# Substitutions in an antibody Fv designed against FlbD

The target is the flagellar protein FlbD from Actinomycetes.

Target sequence: MILVTRLNGPAFALNPDLVERADCTPDTVITLVDGTKYVIAESVPEFIELVRTYRASLISAAQRMEPTPEPVFDDDPDSDSADVTNVVPLHRKER

Starting Fv, numbered sequentially along each chain: VH: EVQLVESGGGLVQPGGSLKLSCAASGFTFSDYNMNWVRQAPGKGLEWVARIYIEDLGLDTYYADSVKDRFTISRDDSKNTAYLQMNNLKTEDTAVYYCARNDHESQAYAAYWGQGTLVTVSS VL: QTVVTQEPSLTVSPGGTVTLTCGSSTGALTENNSVNWVQQKPGQAPRGLIGSTSIRVSGTPARFSGSLLGGKAALTLSGVQPEDEAEYYCLLRDRPDLVFGGGTKLTVL

Predicted complex (target, then binder):
């Protein structure tokens, strides 16, 4: 959820995963995947930055969670593919 | 060719009412938000009101100086915007313009009519 | 309560270059403040020149350019013509309102 601002009113929470597009008309019009439209006070570049920051914060928060160790099975064949200190594929991206 | 023609101006006493019209042609009127802007004699431009398209709920906004006295509306079937002005005051004396936004330049008020004069005087 | 401030008047010679500025009482203008410029010649209706700070409206001569300069919006006229003698207004959104500056009277001598 990101906070966006109505022209004449308070901020409201918008689910950016439901946004189909944002247009400058010159006001910023957000179109949802169901066709619903909102006019917001933020510019298109500001809106893009809000979405980017939100998604970056989710990744940062997930990286602070401890990964759950994968169960090790000592059974064969090739339980090594799943067995040997299997690491939850939770890793930081450098860029 | 974008054309906007205002009409309905005239002389009125304080406390009176007028309704202005803005007839549009040369573009798809229902795709554009519309504004009213006024200019008192010898003064600068002052925004008065804005109306959004039907897809945005026909939302309306007003300058504080005219709020509760003026009502902007539109009739897309007639390609016309309106400004209903009630309880007029001498400080409402001005030339009133309608203006259309522009998608390519992203201007709020790119195309303007010639204006119509409203004189509020006792 | 936003105040938009412009120079009251400027003078330029034909063929010269002049820059008009537009400032806001709420703070420095950025790319997120879609600044518009409007021209009004004596005895005529206004016309839009520039939208979104720098994008010319169709029909705006190339000698007009819009930009940001030191936290203000700027309209630069290069190679000024006698017909550019007019009043120039900047226009900002101060949600939900639109706010005009006081206008700059440009004299071409």

All structures and binding effects are computed rather than measured, and may be mistaken.

## VL N32K

The substitution of N to K at position 32 of VL, in CDR-L1, is expected to reduce affinity. Lysine forms a salt bridge with target E46 but gives up asparagine's hydrogen bond to target S43, apparently a poor exchange. The starting design remains the running best.

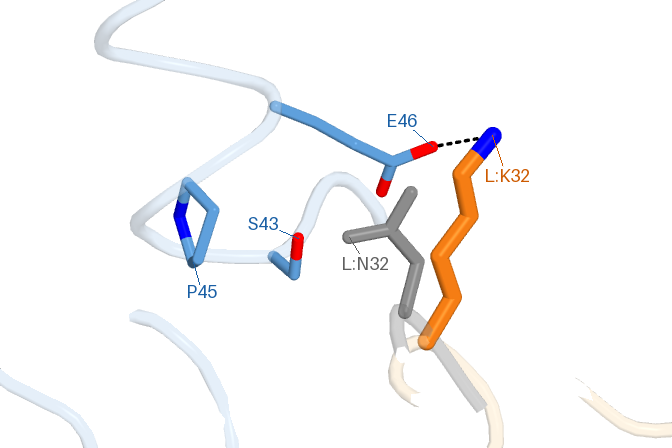
VL N32K beside target S43, P45 and E46, with the old side chain gray, the new one orange and target residues blue. In every panel, a dashed line is a polar contact in that particular model; only those that persist from model to model count as bonds in the text.

## VL P96A

With P to A at position 96 of VL, in CDR-L3, predicted binding is stronger. Alanine still touches target L7 and adds a backbone hydrogen bond to target N8, perhaps because removing the proline ring frees the backbone. Elsewhere, packing is lost between VH N101 and target P26, VL R93 and target A41, and VL R95 and target T5. This mutant becomes the running best.

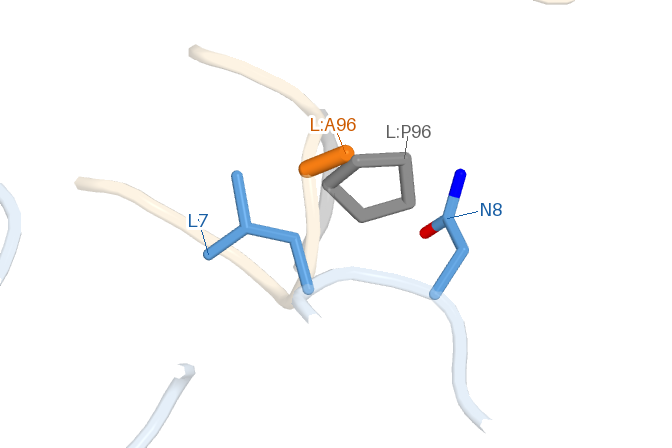
VL P96A with target L7 and N8.

## VH Y108L

Changing Y to L at position 108 of VH, in CDR-H3, is predicted to impair binding severely. Leucine still meets target P26 but loses tyrosine's packing and hydrogen bond with target D27. VL R93 also loses contact with target L7 and A41, suggesting that the tyrosine helps organize its surroundings.

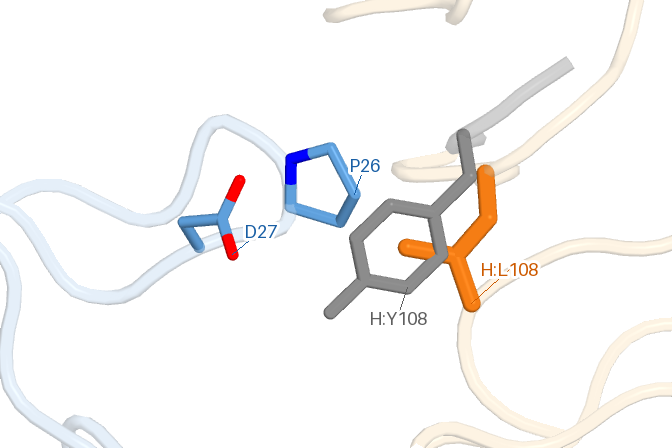
VH Y108L with target P26 and D27.

## VH Q106E

The mutant with Q to E at position 106 of VH, in CDR-H3, scores about level with the running best and is not kept. These similarly shaped side chains both rest against target C24 and P26, where the added charge seems to matter little.

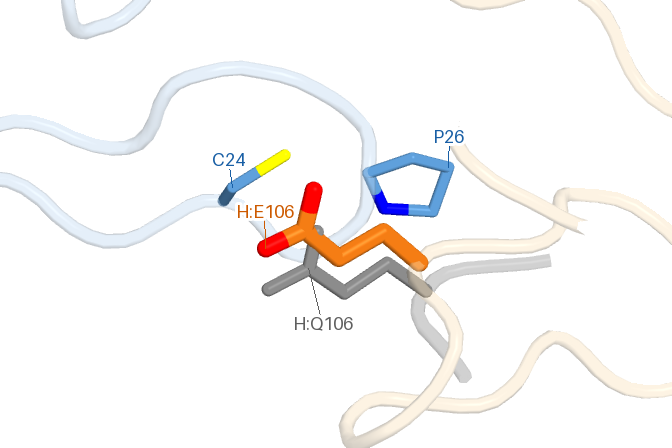
VH Q106E with target C24 and P26.

## VL R95F

Predicted binding is weaker after R to F at position 95 of VL, in CDR-L3. Both arginine and phenylalanine only graze target L7 and N8, so the contacts do not explain the decline.

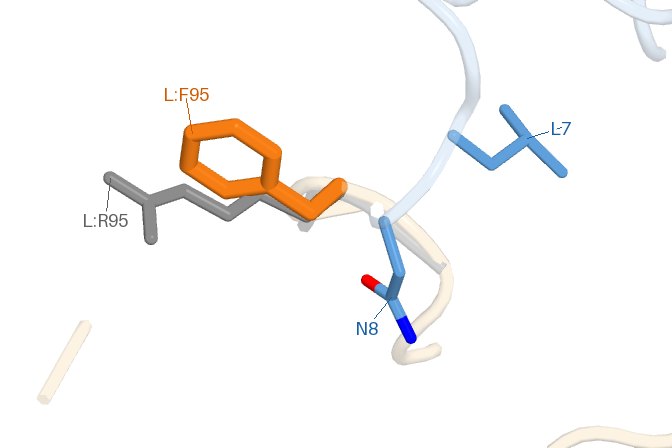
VL R95F with target L7 and N8.

## VL R93F

A change of R to F at position 93 of VL, in CDR-L3, scores far below the running best. Phenylalanine preserves contact with target L7 but cannot form arginine's salt bridge to target D27 or its hydrogen bond to the target A41 backbone. These polar losses probably account for the drop.

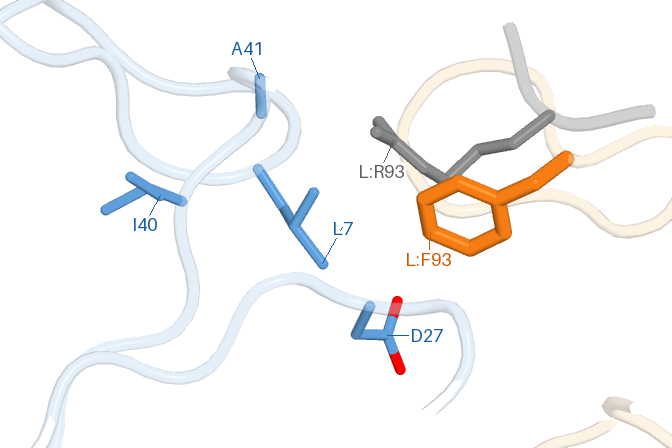
VL R93F with target L7, D27, I40 and A41.

## VH Q106T and VL A96M

Combining Q to T at position 106 of VH with A to M at position 96 of VL makes the Fv less likely to bind, by the model. Threonine touches target T25 as well as C24 and P26. Methionine lies against target N8 but loses alanine's backbone hydrogen bond there and its contact with target L7. The bulkier VL residue may be responsible, although neither substitution is tested alone.

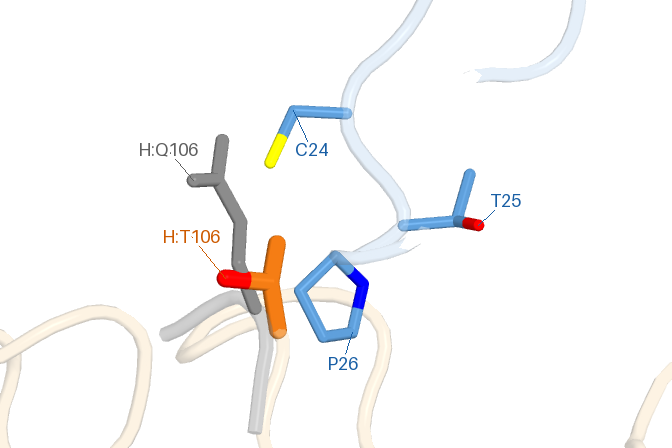
VH Q106T with target C24, T25 and P26.

## VH Y108N and VL N32G

Together, Y to N at position 108 of VH and N to G at position 32 of VL are expected to reduce affinity. Like leucine, asparagine at VH 108 reaches target P26 but not D27, and VL R93 again lets go of target L7 and A41. Glycine forfeits the contacts with target S43 and E46, while VH N101 regains target P26. Either substitution could contribute to the decline.

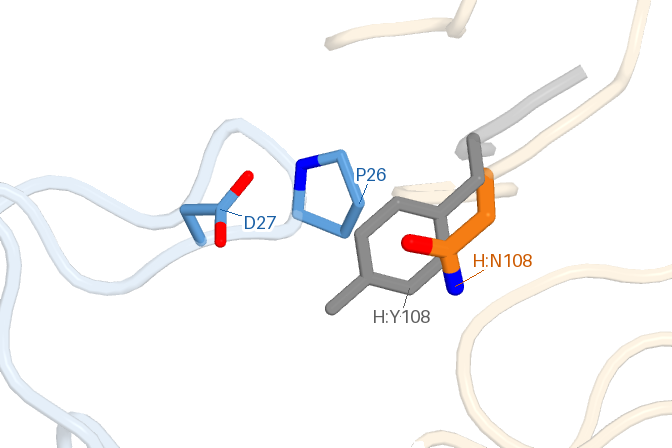
VH Y108N with target P26 and D27.

## VH Q106G

Predicted binding is essentially unchanged by Q to G at position 106 of VH, so glutamine stays. Glycine loses target C24 and only brushes P26, which suggests that side-chain packing from this position contributes little.

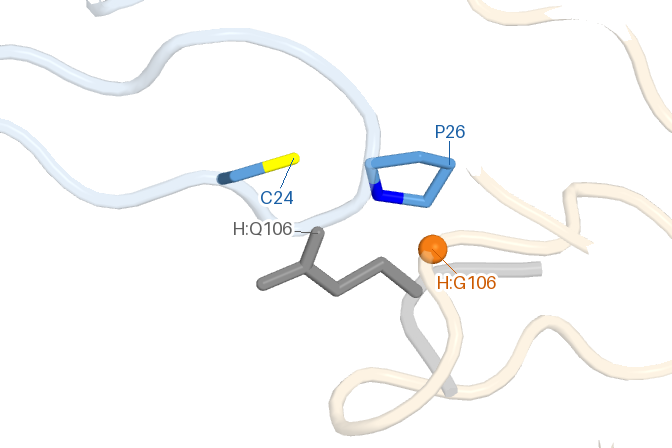
VH Q106G with target C24 and P26.

## VH Y52L

The substitution of Y to L at position 52 of VH, in CDR-H2, is expected to enhance affinity. Tyrosine touches target L7, D27 and V39 and hydrogen-bonds to D27, whereas leucine retains only V39. Meanwhile, the salt bridge to target D27 passes from VL R93 to VH R50, and VL R93 loses target L7. The smaller side chain may allow a better charge pairing around the aspartate. This mutant is the new running best.

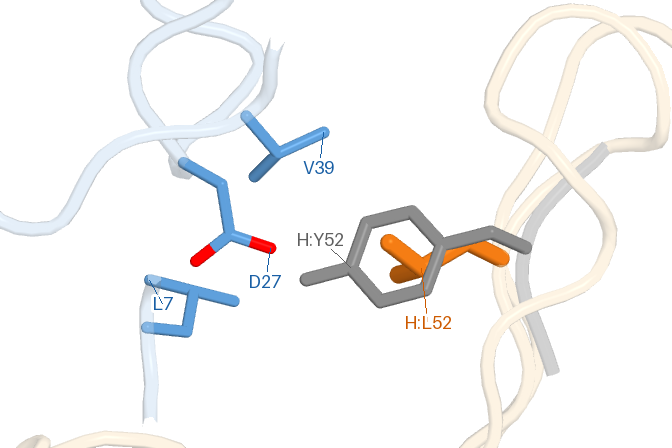
VH Y52L with target L7, D27 and V39.

## VL R93K

With R to K at position 93 of VL, the Fv scores below the running best. Lysine keeps the hydrogen bond to the target A41 backbone but not the packing against that residue. VH Y108 also loses its packing with target D27, and VL A96 its hydrogen bond to target N8. New contacts from VH Y61 to target N8 and VL R95 to target G9 apparently do not compensate. Positive charge alone seems insufficient here.

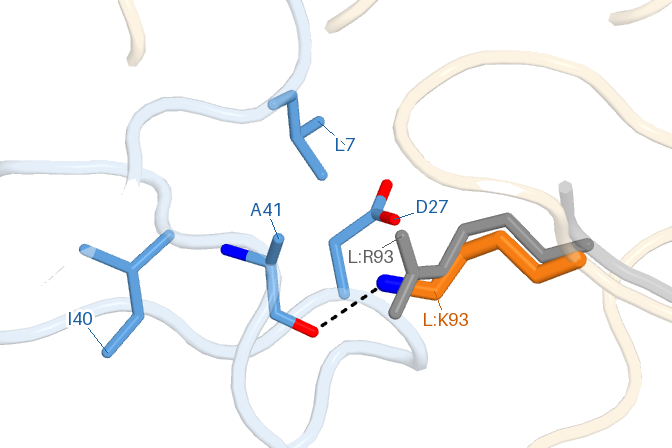
VL R93K with target L7, D27, I40 and A41.

## VH I53S and VH N101D

Pairing I to S at position 53 of VH with N to D at position 101 of VH is predicted to improve binding. Position 53, in CDR-H2, has no lasting target contact before or after. In CDR-H3, aspartate trades asparagine's hydrogen bond to the target T25 backbone for packing against target P26, and sits near the like-charged target D27. VH H103 gains target T25 and VL R93 regains target L7, while VH L52 loses target V39.

The new packing may outweigh the charge repulsion, but neither substitution can be credited individually. Both are carried into the running best.

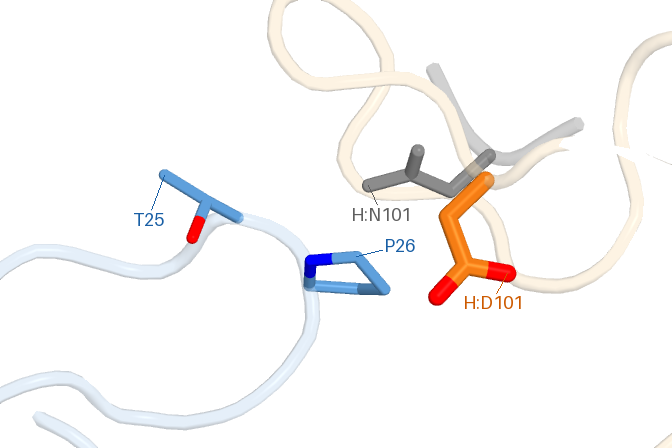
VH N101D with target T25 and P26.

## VH A107Y

Predicted binding is much weaker with A to Y at position 107 of VH, in CDR-H3. Either residue makes only glancing contact with target P26. However, neighboring VH Y108 loses its hydrogen bond and packing with target D27, and VH D101 no longer lies near that residue. The large ring probably displaces the loop.

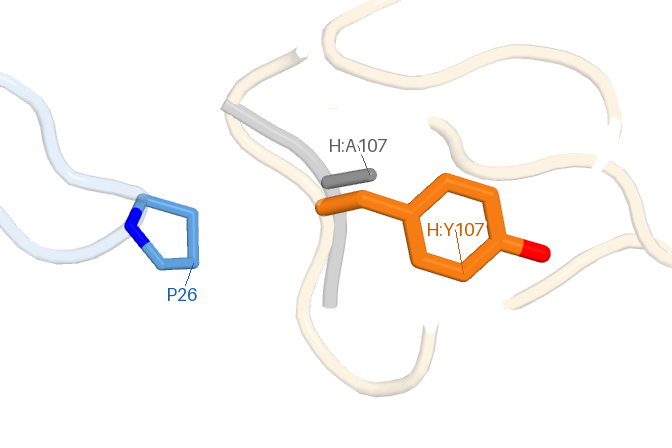
VH A107Y with target P26.

## VH L56F

Changing L to F at position 56 of VH, in CDR-H2, makes binding less likely, by the model. Both residues cover target V29, K37 and V39. Elsewhere, VH N33 gains a hydrogen bond to target D27 and VH L52 recovers target V39, but VH Q106 loses target P26 and VL R93 loses packing with target L7 and A41. Accommodating the ring may shift the Fv unfavorably.

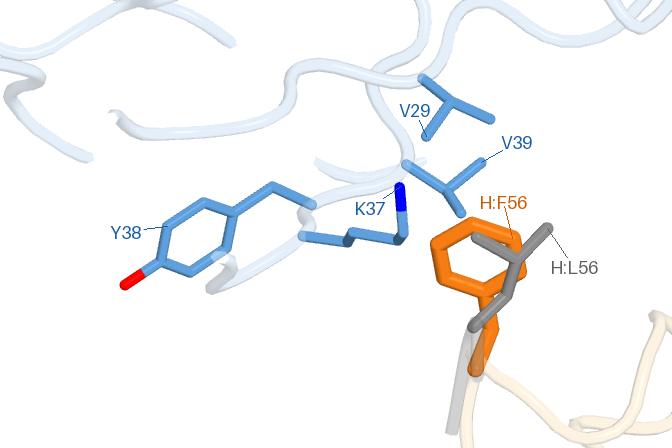
VH L56F with target V29, K37, Y38 and V39.

## VH H103P and VL L29I

The mutant carrying H to P at position 103 of VH and L to I at position 29 of VL scores about the same as the running best and is not adopted. Proline, in CDR-H3, touches target T25 as histidine does, and neither residue at the CDR-L1 position steadily contacts the target.

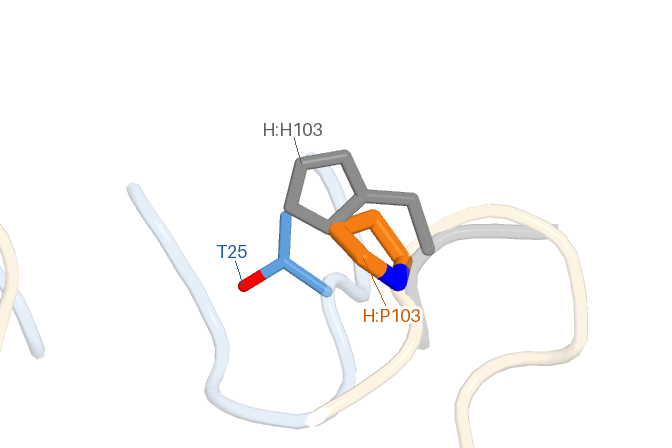
VH H103P with target T25.

## The final design

The best design overall carries VL P96A with VH Y52L, I53S and N101D. It scores far above the starting Fv, and its interface is predicted with confidence.

Final sequence: VH: EVQLVESGGGLVQPGGSLKLSCAASGFTFSDYNMNWVRQAPGKGLEWVARILSEDLGLDTYYADSVKDRFTISRDDSKNTAYLQMNNLKTEDTAVYYCARDDHESQAYAAYWGQGTLVTVSS VL: QTVVTQEPSLTVSPGGTVTLTCGSSTGALTENNSVNWVQQKPGQAPRGLIGSTSIRVSGTPARFSGSLLGGKAALTLSGVQPEDEAEYYCLLRDRADLVFGGGTKLTVL

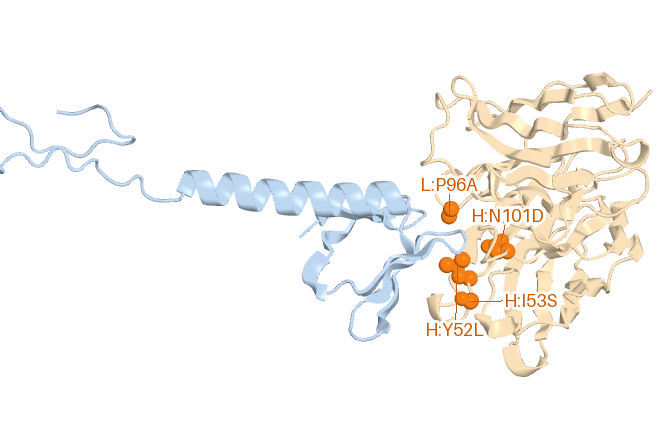
The whole final complex, with the target pale blue, the Fv pale orange and side chains that differ from the start as orange spheres.

## What FlbD wants from a binder

The predictions favor an interface centered on the target loop containing P26 and D27. Tyrosine at VH 108 lies against both and hydrogen-bonds to D27, while VH R50 supplies a salt bridge that appears once VH 52 is leucine. Serine at VH 53 and aspartate at VH 101 are favored as a pair.

Around this center, the model prefers arginine at VL 93 for target L7 and A41, alanine at VL 96 for backbone hydrogen bonds to target L7 and N8, asparagine at VL 32 for target S43, and leucine at VH 56 for the surface formed by target V29, K37 and V39. VH 106 and VH 103 appear more tolerant.

The predictions argue most strongly against removing the tyrosine at VH 108, crowding it with a large residue at VH 107, or making VL 93 nonpolar. They also disfavor phenylalanine at VH 56 or VL 95, and lysine at VL 32 or VL 93.